Q: What are the two sequences?

A: The target is the protein component of ribonuclease P from Candidatus Yanofskybacteria, possibly just one domain of it: MIVALSGRNRLAARNDIDEVFKLGKAARGSFLLVKYVLKGAGAVKVAVMVPMSVAKSSVDRNRIKRTMLEAVRVQIGSMQEGCRIVLVAQKGILSEDRDAIAREIVFLIKKANLNNHE

The starting design is an 85-residue minibinder: DEEIIDLLEIAIASIEEDNENIAKGAVRYAIKKSPKESKKIIKIFKKENGGNYKKIKEIIAELLEEIDENDEDYKIVKDFLDELD

Co-folded model of the target and the binder:
């Protein structure tokens, strides 16, 4: 049912990843961290991570990862071109429902000034 | 500090997800920003989970093989790896 992001929206290329870490900024919410850069043009590219320190069960990590991917997929169309982000789950996310996770992702995109509907 | 912790947590998560490029990028910039703090945090990983420590060392070694020897980061990463032993 739920699939991963399309290939054009996956953050996987070496240069894109290096830019995020070399030039990027960070924004932190209550249970999510985003490392991001807004550079150039092209498709929005996203990677989503759920550390074992946050969720020891692989079932829980996969559930959280899919929820995060679903939430960010909804936002891709309203994000600025050239966005490159790494989105990382933090402690406390296991007790949050789907809606809370989605709201935090929207909040972080706005906090990082990556959302532009105009 | 928080940035170094964040970078190393991203690296561990990336290794678990088989995302080598993200792991290498996160580790490279953690080491560059603060070798001392990165070593401290990686040694904490060793105490808590020896498997994560071993995986991080392997990623650093692979990263070093990919950095151009003329890149200023080469010596920084090489010295860091040598000091982990």
């Amino acid at each position: 049912m739920i699939v991963a992001l399309s290939g054009r929206n996956r953050l996987a290329a070496r240069n894109d990843i290096d830019e995020v870490f070399k030039l990027g900024k960070a924004a932190r919410g209550s249970f999510l961290l985003v490392k991001y850069v807004l550079k150039g043009a092209g498709a929005v590219k996203v990677a989503v991570m759920v550390p074992m320190s946050v969720a020891k069960s692989s079932v829980d990590r996969n559930r959280i990862k899919r929820t995060m991917l679903e939430a960010v997929r909804v936002q891709i169309g309203s994000m600025q071109e050239g966005c490159r982000i790494v989105l990382v789950a933090q402690k406390g996310i296991l007790s949050e429902d789907r809606d809370a996770i989605a709201r935090e992702i929207v909040f972080l995109i706005k906090k990082a000034n990556l959302n532009n509907h105009e | 500090d928080e940035e170094i912790i964040d970078l190393l947590e991203i690296a561990i998560a990336s290794i678990e997800e088989d995302n080598e490029n993200i792991a290498k990028g996160a580790v490279r910039y953690a080491i560059k920003k603060s070798p001392k703090e990165s070593k401290k945090i990686i040694k904490i990983f060793k105490k808590e989970n020896g498997g994560n420590y071993k995986k991080i060392k392997e990623i650093i070694a692979e990263l070093l093989e990919e950095i151009d020897e003329n890149d200023e980061d080469y010596k920084i990463v090489k010295d860091f790896l040598d000091e982990l032993d």

Q: What is the site like?

A: The target offers strand residues, including L33, M49 and V88, beside a helix carrying I17 and F21. Around this hydrophobic surface lie its charged R14, D18, K22, R28, K35 and K65. The binder meets it mainly with helices 1 and 2. Every structure and every shift in binding here is a computed prediction, unconfirmed by experiment.

Q: Each round mutates the best design so far, the parent. What does E16→D, in helix 1, do in round 1?

A: It is predicted to be neutral, so the parent stays. Like glutamate, the shorter aspartate rests against target M52 and hydrogen-bonds to its backbone. Binder N21 loses its hydrogen bond to the backbone of target A12, at no evident cost.

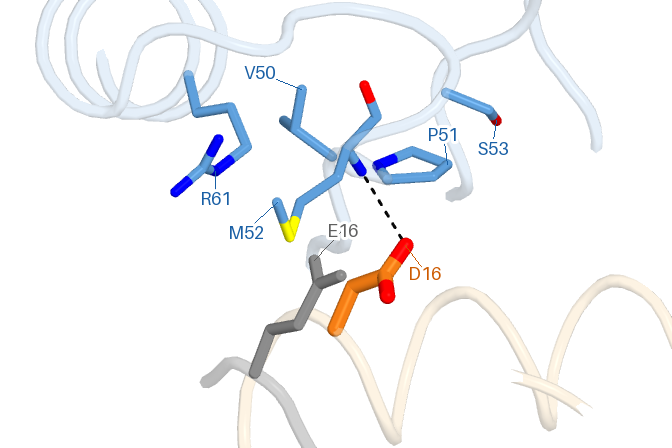
E16→D near target M52, with the old side chain gray, the new one orange and target residues blue. Here and below, any dashes link polar atoms that lie close in one sampled model; some don't hold up in repeat predictions, and the text doesn't count them.

Q: Round 2 pairs A26→F in helix 2 with E66→R in helix 4. How do they fare?

A: The pair scores below the parent, with no reliable placement on the target. Binder A26 lies against target F21, where a ring may not fit, and binder E66 forms a salt bridge with target R14, which arginine would repel. Either could be responsible.

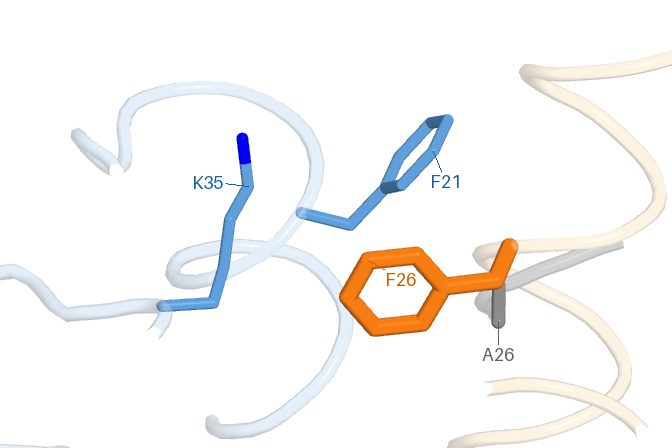
A26→F beside target F21 and K35.

Q: And Y29→D, in helix 2, in round 3?

A: It scores level with the parent and is not kept. The tyrosine lies against target F21 and K22. Aspartate still touches F21 and forms a salt bridge with target K35, but binder K33 now sits near that same positive charge, perhaps offsetting the gain.

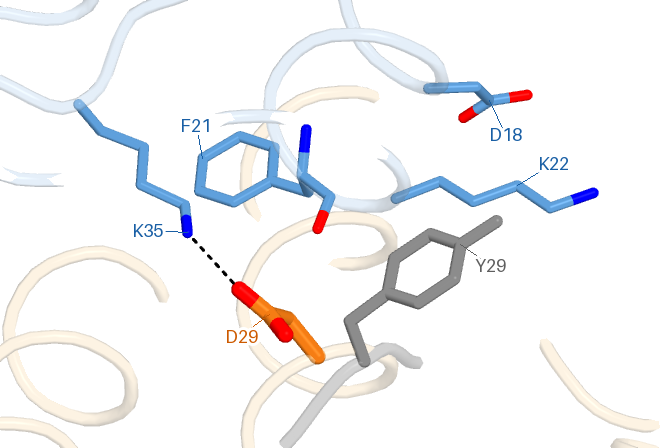
Y29→D among target D18, F21, K22 and K35.

Q: What comes of S14→F, in helix 1, in round 4?

A: The modelled interaction gets much weaker, and the binder's position becomes uncertain. The small serine sits against target M49, so a phenyl ring probably crowds the helix away from the strand.

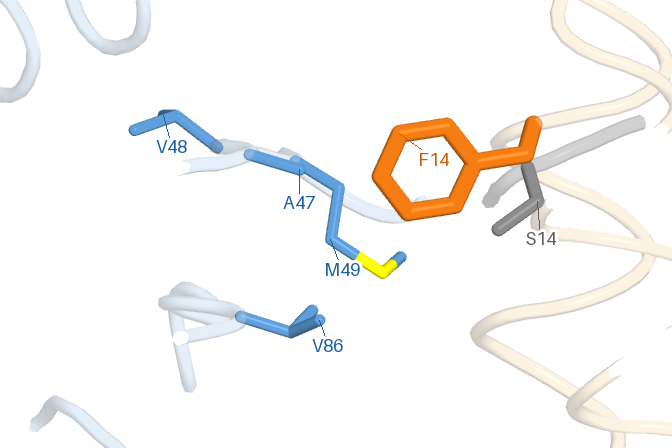
S14→F facing target A47, V48, M49 and V86.

Q: Round 5 brings I22→V, in helix 2. What happens?

A: The calculation disfavors it and finds no convincing pose. Binder I22 nestles among target I17, F21 and M49, spanning helix and strand. Valine is just one carbon smaller, but may leave that hydrophobic pocket underfilled.

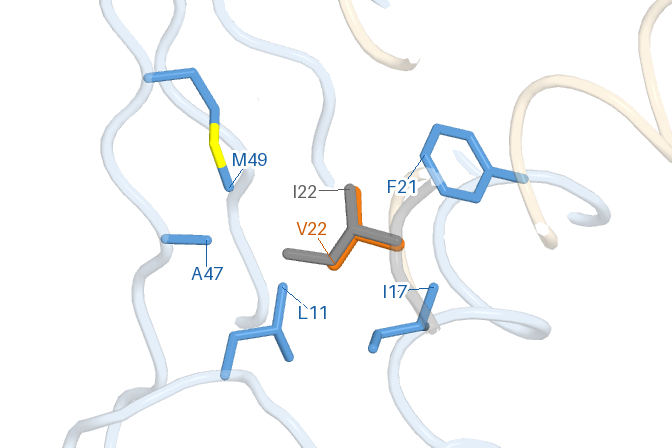
I22→V with target I17, F21, A47 and M49.

Q: What about L7→Y with E16→L, both in helix 1, in round 6?

A: Together they are predicted to be strongly deleterious, and no dependable complex emerges. Tyrosine puts a larger group where binder L7 meets target F21, while leucine cannot make E16's hydrogen bond to the target M52 backbone. This round cannot separate the two effects.

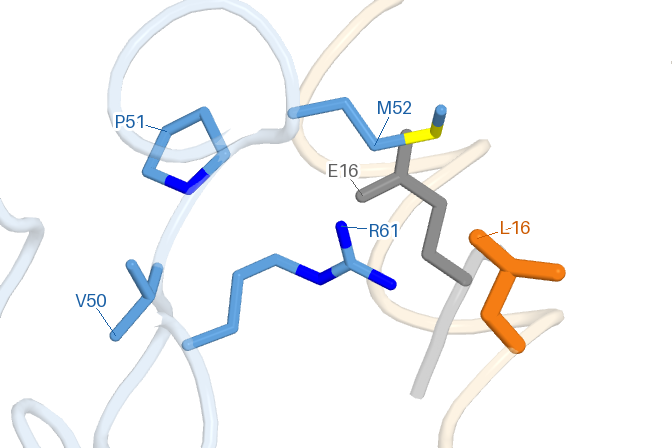
E16→L near target P51, M52 and R61.

Q: How does E16→P do in round 7?

A: It falls below the parent, without a trustworthy pose. Proline lacks the carboxylate that glutamate and aspartate offer to the target M52 backbone, and it may also distort the binder's helix.

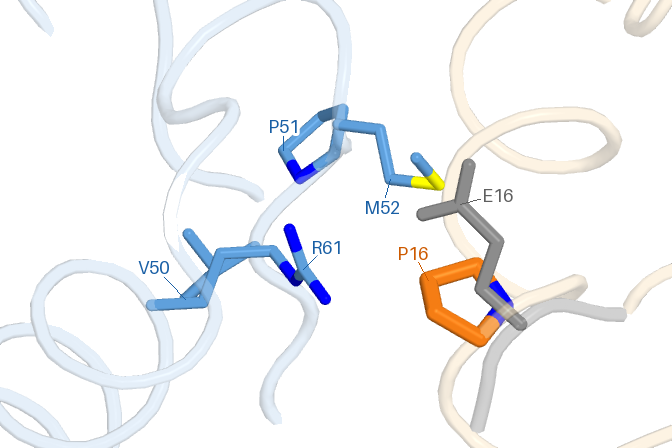
E16→P near target V50, P51 and M52.

Q: In round 8, what is the effect of N21→E, in helix 2?

A: The modelled interaction gets stronger, and this becomes the parent. The asparagine touches target R14 and hydrogen-bonds to the target A12 backbone. Glutamate trades those contacts for a salt bridge with R14, a plausible source of the gain.

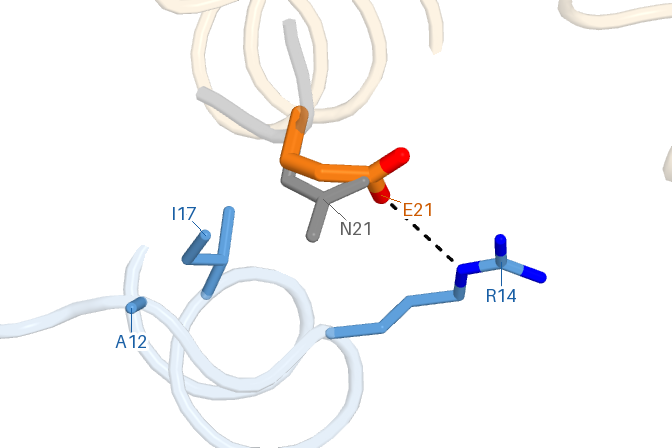
N21→E beside target A12, R14 and I17.

Q: Round 9 combines S14→L and E66→D. Where does that land?

A: Far below the parent, with the docking left unresolved. Leucine may crowd target M49, as phenylalanine seems to, while aspartate may be too short for E66's salt bridge with target R14. The blame cannot be divided.

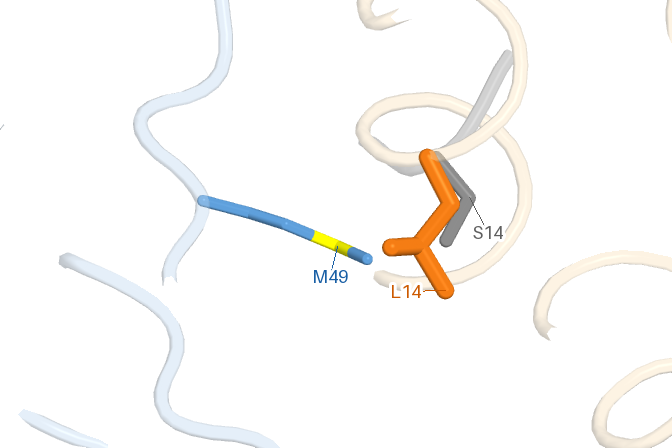
S14→L at target M49, with the variant laid onto the earlier design's pose.

Q: And S14→A with E17→N, both in helix 1, in round 10?

A: The pair is predicted to be beneficial, and both are carried forward. Alanine, small and helix-friendly, stays against target M49. Asparagine keeps the glutamate's contact with M49 and its hydrogen bond to the target V50 backbone, but gives up the salt bridge with target K65. Binder K24 also comes near the like-charged target R14. The contacts don't explain the gain, and neither mutation can claim it alone.

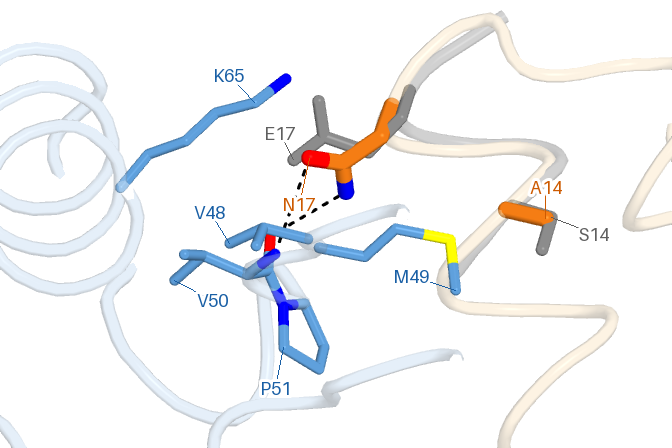
E17→N and S14→A along target V48, M49, V50, P51 and K65.

Q: What does E16→L do by itself in round 11?

A: The calculation strongly disfavors it. Leucine still touches target M52, but the backbone hydrogen bond is gone. Binder N17 leaves target M49 and V50 for a hydrogen bond to K65, and binder E9 loses its salt bridge with target R28. Since aspartate is tolerated here, the carboxylate appears to hold this end of the helix in place.

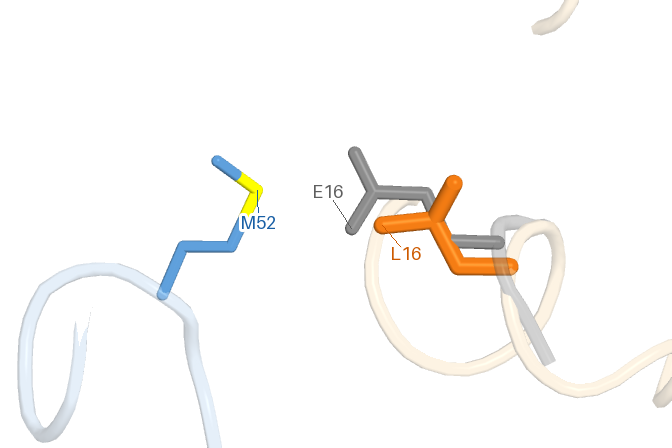
E16→L at target M52, with the old binder laid onto the new pose.

Q: What follows from Y29→V in round 12?

A: The predicted interaction hardly changes, and the parent stands. Valine keeps the tyrosine's contacts with target F21 and K22, though not D18. Binder E9 loses its bridge to target R28, and binder I10 its contact with target K35. With aspartate also tolerated, position 29 seems not to need a ring.

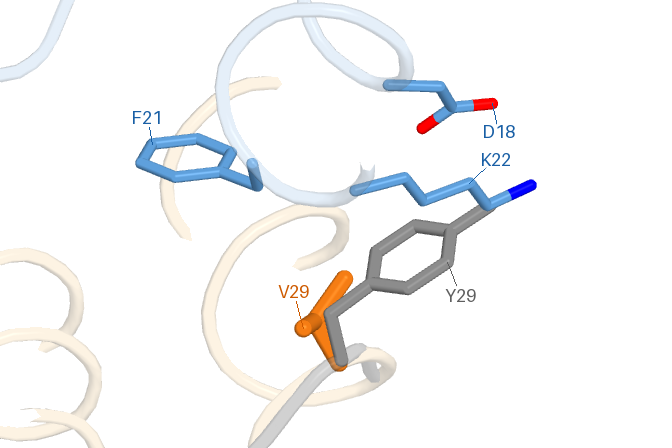
Y29→V against target D18, F21 and K22.

Q: Round 13 reverses a charge with E21→K. What is the result?

A: It scores about the same, so E21 stays. Lysine loses the salt bridge with target R14 but hydrogen-bonds to the target A12 backbone. Near R14, binder R28 replaces binder K24 as a like-charged neighbor. The salt bridge is thus apparently dispensable, and charge alone cannot explain round 8.

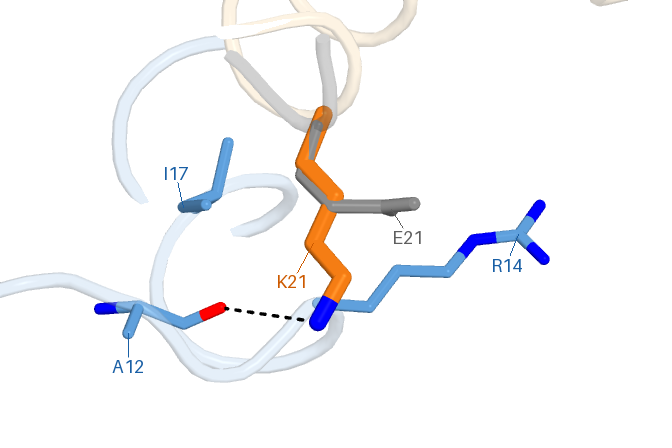
E21→K beside target A12, R14 and I17.

Q: How does D6→F, in helix 1, fare in round 14?

A: The modelled interaction becomes far weaker. The aspartate forms a salt bridge with target R28 and touches target L33, whereas phenylalanine meets target Q90 instead. Binder I10 loses target L33 and K35, and binder E16 no longer rests on target M52. Binder I22 gains target A47, but losing the charge pair seems to let helix 1 slip.

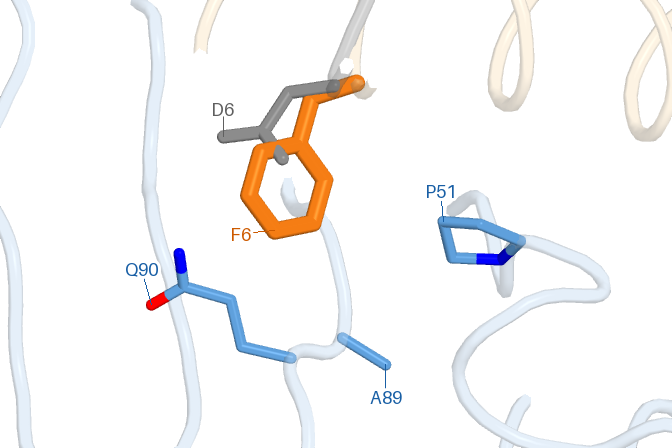
D6→F with target P51, A89 and Q90, the old binder laid onto the new pose.

Q: And A26→E in round 15?

A: It is predicted to be highly deleterious, leaving no well-defined complex. The alanine's methyl group lies on target F21. Glutamate would press a larger, charged group against that ring, probably with little water to solvate it.

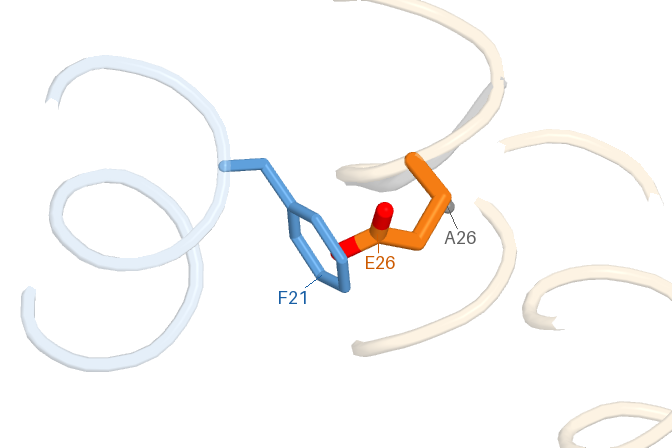
A26→E at target F21, with the variant laid onto the earlier design's pose.

Q: Round 16 joins N17→L to A26→V. What do they do?

A: They score well below the parent, and the binder cannot be placed with confidence. Leucine has no polar group to replace N17's hydrogen bond to the target V50 backbone, and branched valine may crowd target F21. Either or both could matter.

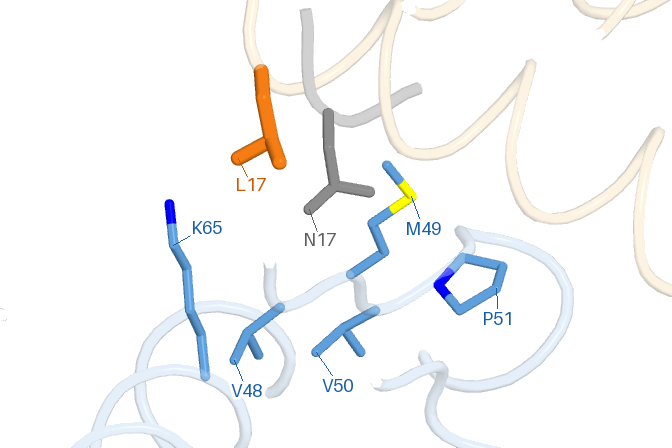
N17→L near target M49, V50 and K65.

Q: What about the binder's R28→K, in helix 2, in round 17?

A: The calculation favors it, making it the new parent. The arginine has no stable partner on the target, while lysine forms a salt bridge with target D18. Binder K33 also settles against target K22 and hydrogen-bonds to the backbone of F21 and K22. As the charge is unchanged, the benefit probably comes from side-chain shape and reach.

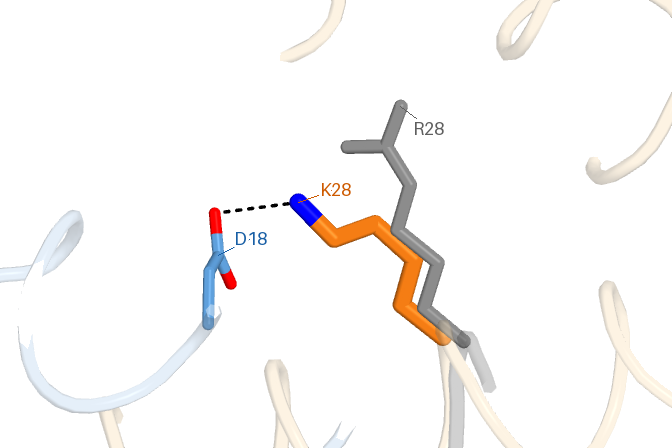
Binder R28→K next to target D18.

Q: What does L7→Y do alone in round 18?

A: It is predicted to be neutral and is not adopted. Tyrosine keeps the leucine's contact with target F21, touches target K35, and hydrogen-bonds to K35 and the F21 backbone. Binder K33 also loses its like-charge contact with K35. The new bonds may only repay the cost of shedding water. With round 11, this points to E16→L as the likely problem in round 6.

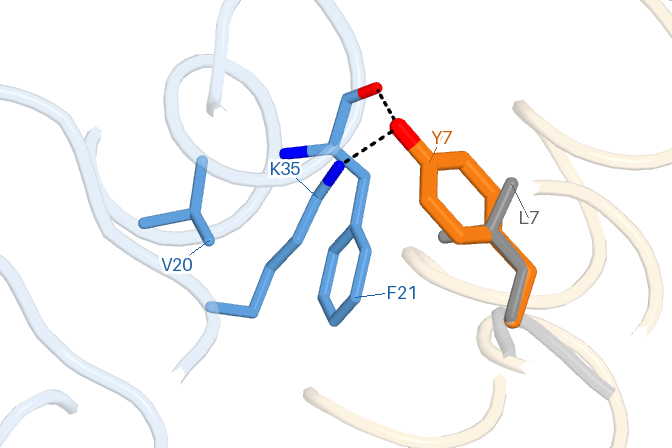
L7→Y among target V20, F21 and K35.

Q: And I10→W, in helix 1, in round 19?

A: The modelled interaction gets much weaker. The isoleucine lies against target F21, L33 and K35. Tryptophan keeps F21 and L33 and reaches M49 and V88, but seems to wedge the helix out of position. Binder A13 loses target P51, A14 loses M49, and E3 loses its salt bridge with K35. New polar links from binder E9, E16 and N17 to target S53, R61 and K65 do not compensate.

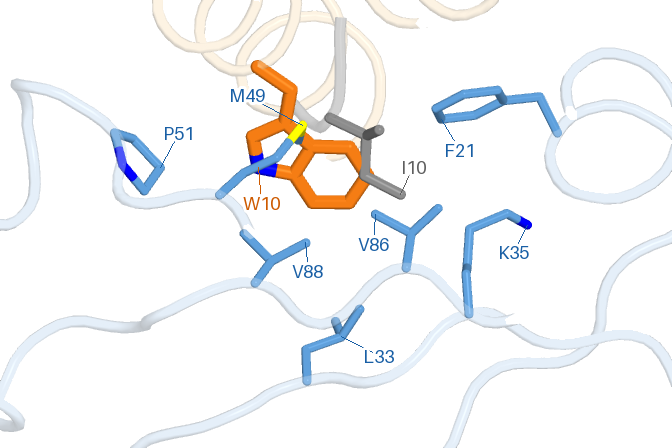
I10→W among target F21, L33, M49 and V88.

Q: Which design is best overall?

A: The one from round 17, carrying S14→A, E17→N, N21→E and R28→K. It scores far above the start, with a confidently predicted interface.

Its sequence is: DEEIIDLLEIAIAAIENDNEEIAKGAVKYAIKKSPKESKKIIKIFKKENGGNYKKIKEIIAELLEEIDENDEDYKIVKDFLDELD

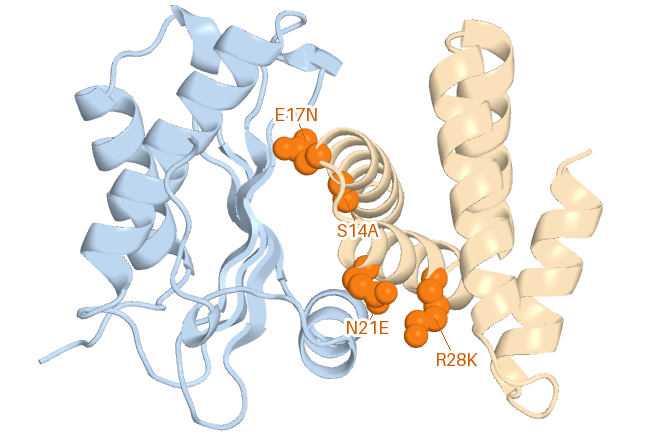
The final complex, target pale blue and binder pale orange, with side chains that differ from the start as orange spheres.

Q: What does this target want from a binder?

A: The predictions favor a closely fitted hydrophobic center: isoleucines at binder positions 10 and 22, with alanine at 14 against target M49 and at 26 against target F21. Around it, they favor D6 paired with target R28, an acidic residue at 16 for the target M52 backbone, and K28 paired with target D18. N17, bonded to the target V50 backbone, is favored in combination with A14. Position 21 does about equally well with glutamate or lysine, and positions 7 and 29 tolerate the substitutions tried.

They disfavor bulk at 10 and 14, a shorter side chain at 22, glutamate and probably other larger residues at 26, and nonpolar replacements at 6 and 16.